The target is a Knr4/Smi1-like domain-containing protein from Streptomycetaceae. Its binding site combines a helical face with neighbouring strands and a proline-rich loop.

Target sequence: MDPRLPCIRRKLAKVPHAALRSHSFGEEEHRFRLTPPLPPSRLDIFESVHGVELPLAYRSFLTRIGGSGASPFYGLLPLESCELFTMDPQEEPGAPRGFSPAGPPPRGGDLFLRIIDAGCADAVLLGVTGPLTGRVVTGNGDGCWGPDVSSAADFLAWYERWLDHLLDGRDNRALELTSPGLRRRPAAP

The starting design is a 67-residue minibinder with three helices: GPTVEDPLALIAEAKRVREALFEKLRREGDKELFRREYRARAKEYIARLTELVGHGLEEELHEAMRQ

Backbone model:
Amino acid sequence: MDPRLPCIRRKLAKVPHAALRSHSFGEEEHRFRLTPPLPPSRLDIFESVHGVELPLAYRSFLTRIGGSGASPFYGLLPLESCELFTMDPQEEPGAPRGFSPAGPPPRGGDLFLRIIDAGCADAVLLGVTGPLTGRVVTGNGDGCWGPDVSSAADFLAWYERWLDHLLDGRDNRALELTSPGLRRRPAAP
Amino acid sequence: GPTVEDPLALIAEAKRVREALFEKLRREGDKELFRREYRARAKEYIARLTELVGHGLEEELHEAMRQ
């Protein structure tokens, strides 16, 4: 068992009662509640039907913490509501890239699972194949900004950082590198 | 009598359907149609496989109760 799971569970239980916590954009939709953890067979079926392997940290969260709900923005989507995307081709070096529904099976193409609705065309995605496997990415499906790869090593690190920021009273509205205003300028190499 | 669907056959069928939908998207470029059709077919196969796992768990419970 990943030792971060008990820590995340404890922190999440504290957030609704913390007097000095910051506001999480969209929290009114999930109220820091999670649906029950999923049986492992639900993930096995999802993986088989879609032909993918879910990153271990995300799988661990879903089977040990909860299936949907509490997260940054409007909440974690139920697993069966998550869809696969690929990044659109980059128009110019440093230009933002959008996302399209998973296209033809690419040789070496990268797949991303959209796990959180962030409003409009904005989303949080999880790398499923390729060099960004296991990484959390935020972006805009229409290519208006991003994508931005979180500095967190995996989903559990990313989720725990969110909880720590809330409990420390730090502003999570920007969600680090995901603010549309912060991402309208070209990304630096 | 009634035949329980083979999980491996369903997974292989789901793969063939998925690949066919990807090829159609590549040929025709209709992203919205692809998304709608893919979602509907994925939901169908998930439901069918979920039913098979439910049957397997039920049989395991019955076996344990006999002991």
């Amino acid at each position: 068992m990943d030792p971060r799971l008990p820590c995340i569970r404890r922190k999440l239980a504290k957030v609704p009662h913390a007097a000095l916590r910051s506001h999480s954009f969209g929290e009114e939709e999930h109220r820091f509640r999670l649906t029950p953890p999923l049986p492992p067979s639900r993930l096995d079926i999802f993986e088989s039907v879609h032909g993918v392997e879910l990153p271990l940290a995300y799988r661990s969260f879903l089977t040990r913490i909860g299936g949907s709900g509490a997260s940054p923005f409007y909440g974690l989507l139920p697993l069966e509501s998550c869809e696969l995307f690929t990044m659109d081709p980059q128009e110019e070096p440093g230009a933002p890239r959008g996302f399209s529904p998973a296209g033809p099976p690419p040789r070496g193409g990268d797949l991303f699972l959209r796990i959180i609705d962030a409003g409009c065309a904005d989303a949080v995605l999880l790398g499923v194949t390729g060099p960004l496997t296991g990484r959390v990415v935020t972006g805009n499906g229409d290519g208006c900004w991003g994508p931005d790869v979180s500095s967190a090593a995996d989903f559990l690190a990313w989720y725990e950082r969110w909880l720590d920021h809330l409990l420390d009273g730090r502003d999570n509205r920007a969600l680090e590198l995901t603010s549309p205003g912060l991402r309208r300028r070209p990304a630096a190499p | 009598g009634p035949t329980v669907e083979d999980p491996l056959a369903l997974i292989a069928e789901a793969k063939r359907v998925r690949e066919a939908l990807f090829e159609k998207l590549r040929r025709e470029g209709d992203k919205e149609l692809f998304r709608r059709e893919y979602r509907a077919r994925a939901k169908e196969y998930i439901a069918r496989l979920t039913e098979l796992v439910g049957h397997g768990l039920e049989e395991e419970l019955h076996e344990a109760m006999r002991q």

All structures and binding effects here are computed rather than measured, and could be mistaken. Each step mutates the working design, meaning the best binder so far, and is compared with it.

## Step 1

Problem: How is Leu25Tyr + Arg39Lys + Leu61Phe predicted to fare against the working design?

Solution: Far worse, so it is dropped. Beforehand, binder Leu25 in helix 1 grazes the target's loop, Arg39 in helix 2 forms a salt bridge with target Glu83, and Leu61 in helix 3 has no steady contact. The variant cannot be placed reliably on the target, so no single mutation can be blamed.

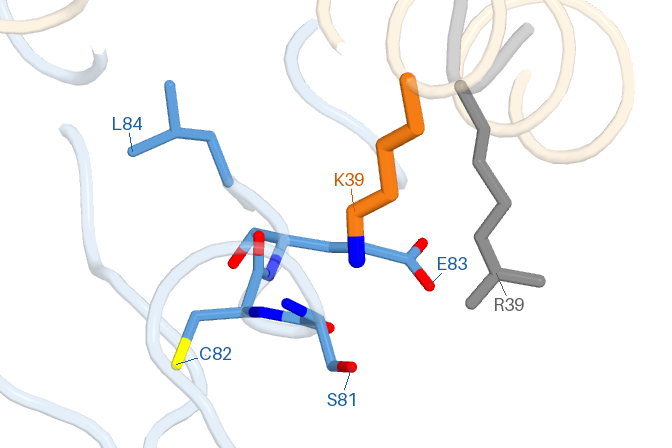
Arg39Lys, laid onto the earlier pose near target Glu83, with the old side chain gray, the new one orange and target residues blue. Dashes in these pictures mark polar contacts in a single prediction; some don't hold up in repeat predictions, and the text doesn't count them.

## Step 2

Problem: Is predicted binding lower or higher after Pro7Ala + Ile11Ala?

Solution: Higher, and this becomes the working design. In helix 1, binder Ile11 rests against target Ser48, which alanine only brushes; position 7 makes no steady contact either way. Binder Phe34 and Tyr38 gain contact with target Gly103, and Phe22 with Pro106, while binder Lys31 lets go of target Ser100. A smaller side chain or a more regular helix may help the binder settle, but the two mutations are not separated.

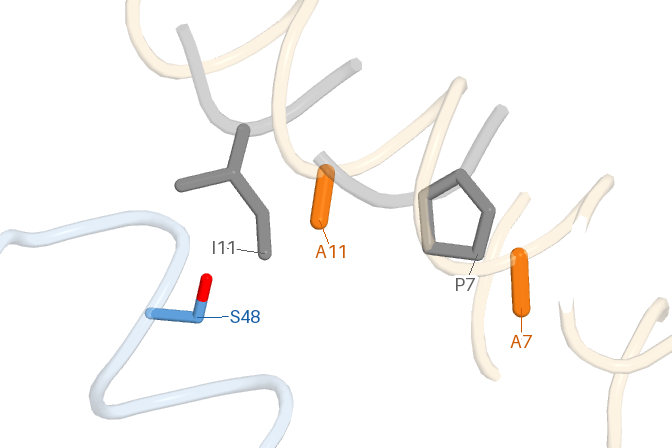
Pro7Ala + Ile11Ala, with target Ser48.

## Step 3

Problem: True or false: the Arg39Asp + Tyr45Phe variant is predicted to bind less tightly than the working design.

Solution: False; predicted binding is roughly equal, and the working design stays. In helix 2, Asp39 replaces the salt bridge to target Glu83 with a pairing of like charges, while Phe45 keeps tyrosine's contact with target Val49. Neither the bridge nor the hydroxyl appears essential.

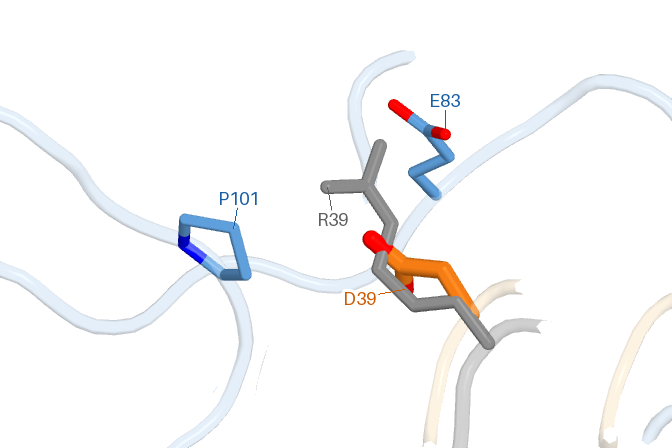
Arg39Asp, with target Glu83 and Pro101.

## Step 4

Problem: How does Val53Met + Glu58Leu affect the modelled bound state?

Solution: It is strongly destabilised, and the pair is discarded. Met53 in helix 2 presses on target Ile45, which valine only skims, and binder Leu61 loses that contact. In helix 3, Glu58 lies against target Pro39 and Ser41, whereas leucine hardly reaches Ser41. Crowding around Ile45, or losing a polar partner for the serine, could be responsible.

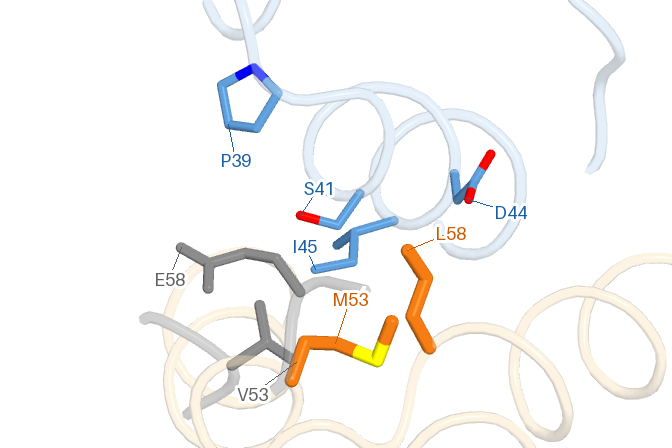
Val53Met + Glu58Leu, with target Pro39, Ser41, Asp44 and Ile45.

## Step 5

Problem: How does the predicted thermodynamic favourability of binding respond to Ala14Gln + Arg18Tyr?

Solution: It goes down, so neither mutation is kept. From helix 1, binder Arg18 hydrogen-bonds to the backbone of target Ser48 and Val49. Tyrosine still touches target His50 and Pro104 but loses those bonds, Gln14 loses alanine's light contact with target Val49, and the binder shifts. Arginine's long, hydrogen-donating side chain plausibly anchors this edge.

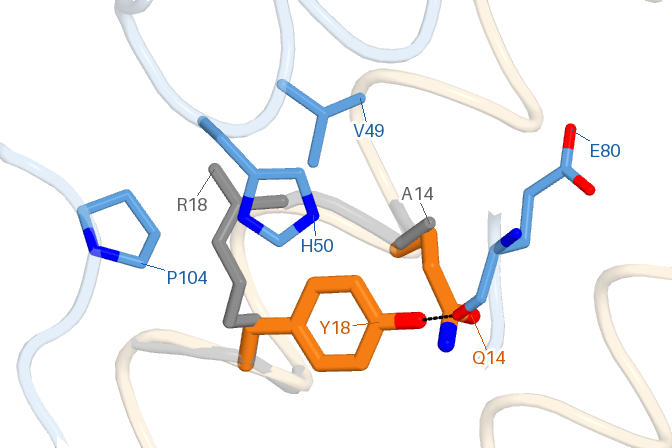
Ala14Gln + Arg18Tyr, with the old binder laid onto the new pose near target Val49, His50, Glu80 and Pro104.

## Step 6

Problem: Is Asp6Glu + Ile46Asn + Leu49Ile expected to be favourable for binding?

Solution: No, it is predicted to be unfavourable and is set aside. Binder Ile46 in helix 2 nestles among target Ile45, Phe46, Val49 and Glu80. Asparagine trades the hydrophobic contacts for hydrogen bonds to target His50 and the backbone of Glu80 and Cys82. Binder Ile49 reaches more of the patch than leucine, and position 6 stays clear. The new bonds may not repay the cost of burying a polar group.

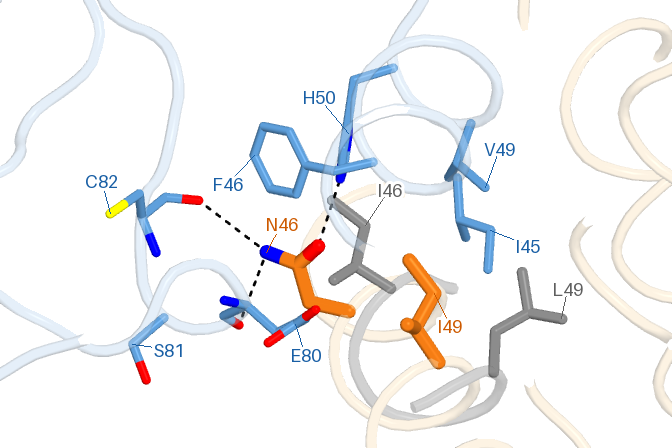
Ile46Asn + Leu49Ile, with the old binder laid onto the new pose near target Ile45, Phe46, Val49, His50 and Glu80.

## Step 7

Problem: How is Phe22Tyr + His55Gln predicted to fare against the working design?

Solution: About equally, so nothing changes. The ring at binder position 22, in helix 1, moves from target Pro106 and Arg107 to Pro104 and Pro105. Either aromatic seems to suit these prolines. Binder position 55, in a loop, has no steady contact before or after.

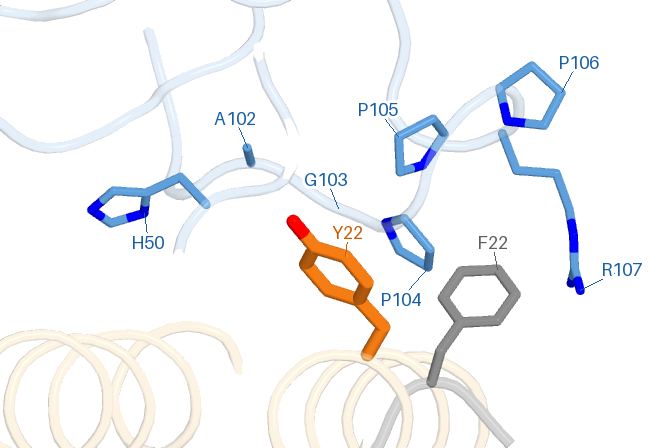
Phe22Tyr, with the target loop from Ala102 to Arg107.

## Step 8

Problem: Is predicted binding lower or higher after Arg35Met + Ala42Ile + His62Asp?

Solution: Much lower, and the variant is dropped. In helix 2 of the working design, Arg35 hydrogen-bonds to the backbone of target Pro101, and Ala42 just reaches target Val49 and His50. In helix 3, His62 touches target Pro40 and hydrogen-bonds to Asp44. The variant has no dependable pose; a lost bond, crowding or repulsion from Asp44 are all possible causes.

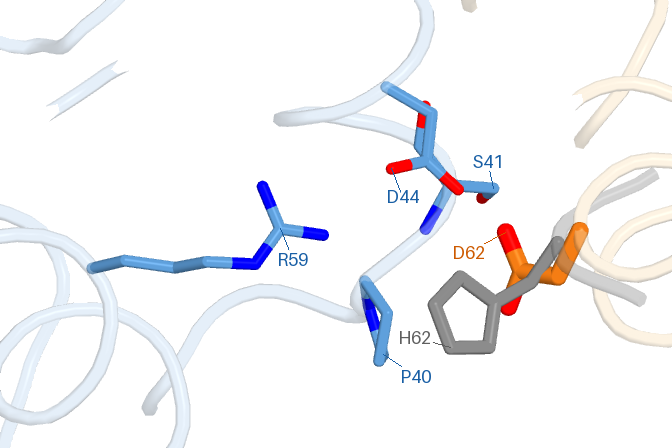
His62Asp, with target Pro40, Ser41, Asp44 and Arg59.

## Step 9

Problem: True or false: the Thr50Glu + His62Tyr variant is predicted to bind less tightly than the working design.

Solution: True, far less tightly, so it is not kept. Binder Thr50 in helix 2 originally contacts target Arg42, which might seem to invite glutamate, yet no convincing complex emerges. Tyrosine may be too large for histidine's place beside target Pro40 and Asp44, though either mutation could be at fault.

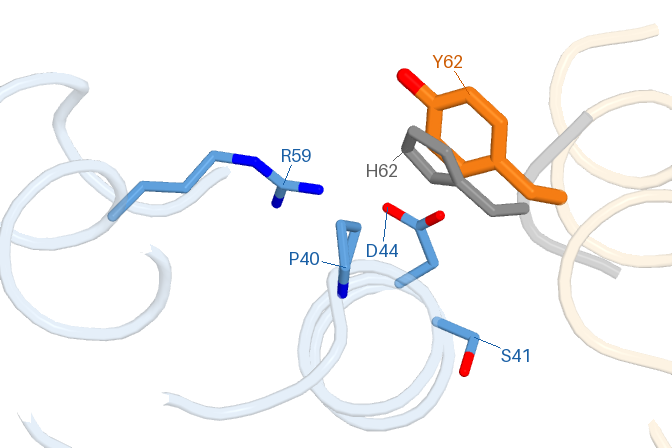
His62Tyr, with target Pro40, Ser41, Asp44 and Arg59.

## Step 10

Problem: What does Gly56Glu + His62Arg do to the modelled bound state?

Solution: It strongly destabilises it, and the working design stands. Binder Arg62 gains a salt bridge with target Asp44 but approaches the likewise positive target Arg59. Position 56 has no steady contact, though replacing glycine could strain its loop. Every variant lacking His62 fares far worse, hinting that compact histidine fits best, but each carries other mutations.

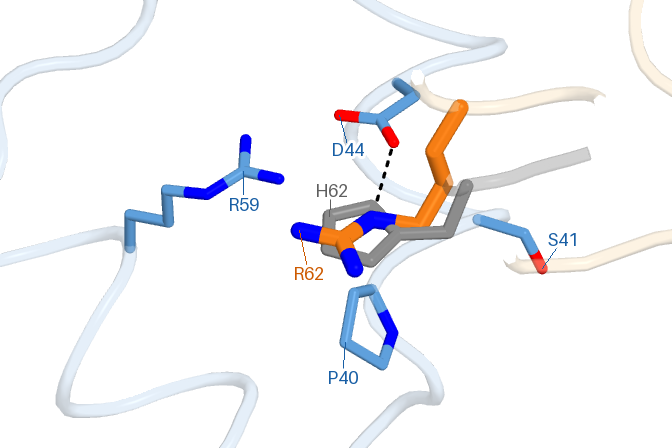
His62Arg, with target Pro40, Ser41, Asp44 and Arg59.

## Step 11

Problem: How is the computed favourability of binding affected by Tyr38Phe + Arg39Tyr?

Solution: It falls sharply, and both are discarded. Without its hydroxyl, binder residue 38 in helix 2 loses its hydrogen bond to target His50, and it also leaves Gly103 and Pro104. Tyr39 gives up the salt bridge, instead touching target His50 and bonding to the Leu84 backbone. Since step 3 tolerates losing that bridge, the missing hydroxyl or the added ring is the likelier cause.

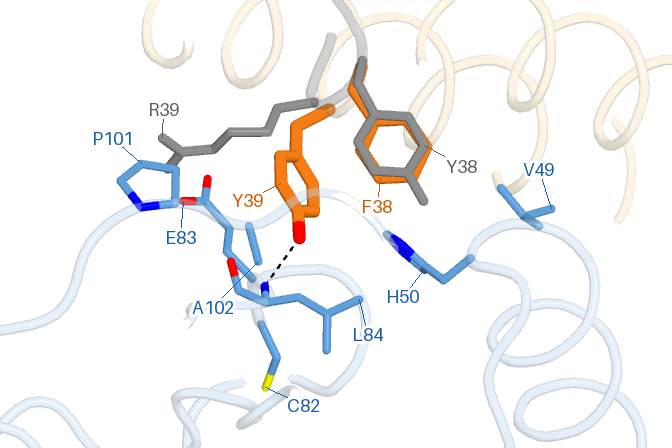
Tyr38Phe + Arg39Tyr, with target His50, Glu83, Leu84 and their neighbours.

## Step 12

Problem: Is Arg35Asn + Arg39Tyr + Leu49Ala expected to favour binding?

Solution: No, it is predicted to be highly unfavourable and is left behind. Binder Asn35 preserves the bond to target Pro101, Ala49 still touches target Ile45, and Tyr39 bonds to the backbone of target Leu84 and Ala102. These contacts do not explain the loss. Alanine buries less surface than leucine, and Tyr39 appears in another poor variant, so both are suspects.

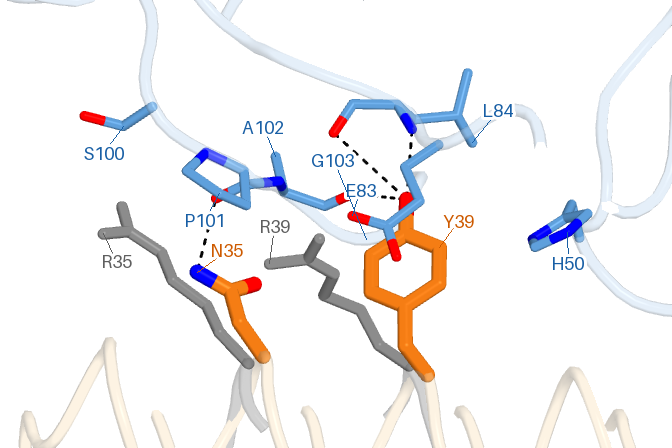
Arg35Asn + Arg39Tyr, with target His50, Glu83, Leu84, Pro101 and Ala102.

## Step 13

Problem: How is Leu25Tyr + His55Gln + Leu61Phe predicted to fare against the working design?

Solution: Better, and all three are carried forward. Binder Leu61 touches target Ile45, while the broader phenylalanine also covers Asp44. Binder Tyr25 now brushes target Pro104, and Gln55 has no steady contact. Fuller coverage of the target helix may explain the gain. Tyr25 and Phe61 also appear in step 1, so their accompanying mutations evidently matter.

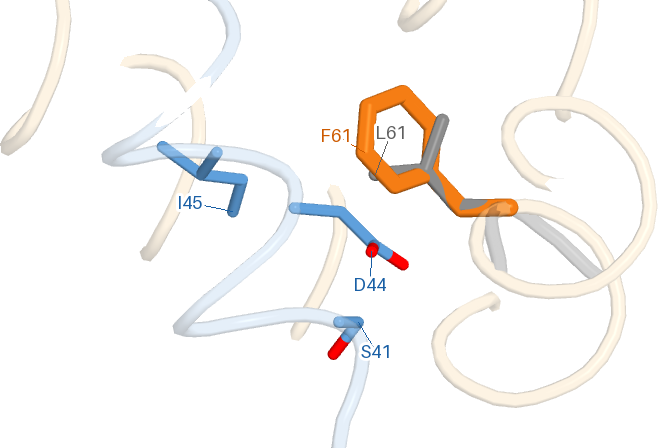
Leu61Phe, with target Ser41, Asp44 and Ile45.

## Step 14

Problem: Is predicted binding lower or higher after Tyr25Leu + Arg39Lys?

Solution: Neither; it is essentially the same, so the working design remains. Binder Leu25 lies against target Pro104, and Lys39 preserves the salt bridge with target Glu83. Tyr25 therefore seems dispensable, pointing to Phe61 as the likelier source of the previous gain, without proving it.

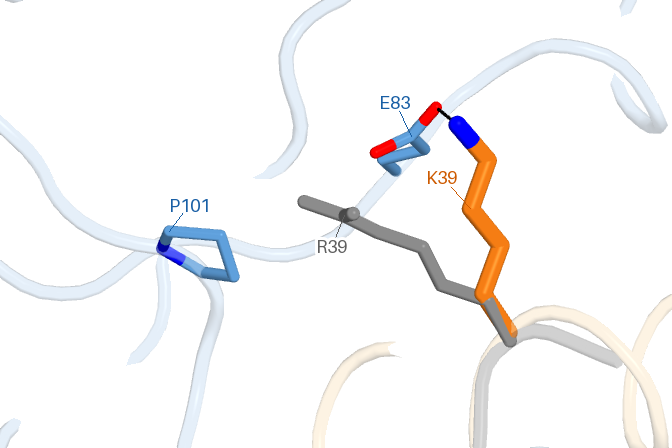
Arg39Lys, with target Glu83 and Pro101.

## Step 15

Problem: True or false: the Arg39Lys + Glu63Arg + Met65Ala variant is predicted to bind less tightly than the working design.

Solution: False; predicted binding is about equal, and the variant is not adopted. Binder Lys39 again pairs with target Glu83. In helix 3, position 63 has no steady contact with either charge, and Ala65 touches target Asp44 as methionine does, suggesting that length is unnecessary there.

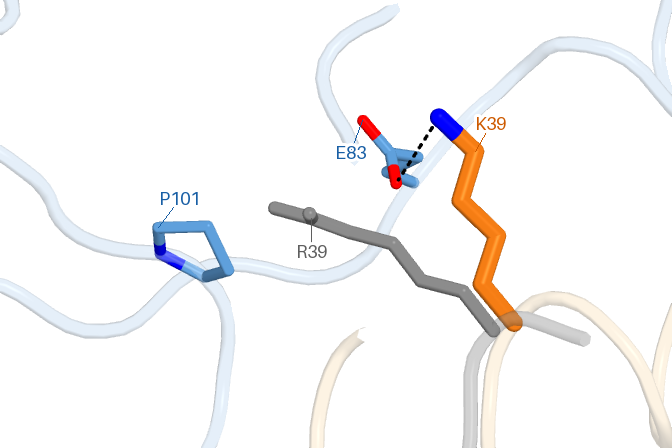
Arg39Lys, with target Glu83 and Pro101.

## The final design

The best design comes from step 13 and carries Pro7Ala + Ile11Ala + Leu25Tyr + His55Gln + Leu61Phe. It is predicted to bind far better than the start, with a confidently modelled interface.

Final sequence: GPTVEDALALAAEAKRVREALFEKYRREGDKELFRREYRARAKEYIARLTELVGQGLEEEFHEAMRQ

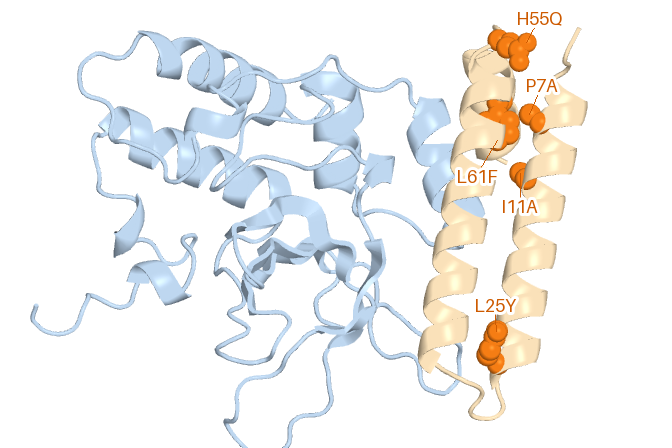
The final complex, with the target pale blue, the binder pale orange and side chains that differ from the start as orange spheres.

## What this target wants

The predictions favour a hydrophobic centre over target Ile45, Phe46 and Val49, supplied by binder Ile46, Leu49, Val53, Phe61 and an aromatic at 45. Around it, they favour well-placed hydrogen bonds: binder Arg18 to the backbone of target Ser48 and Val49, Tyr38 to target His50, and His62 to target Asp44. Binder Glu58 meets target Ser41, while aromatics at binder positions 22 and 34 lie along the proline-rich loop.

Binder positions 25, 55, 63 and 65 appear tolerant, and 39 accepts arginine, lysine or aspartate. The predictions argue against a polar residue at 46, tyrosine at 18 or 39, extra bulk at 53, and replacing Tyr38, Glu58 or His62, although each warning rests on combined mutations.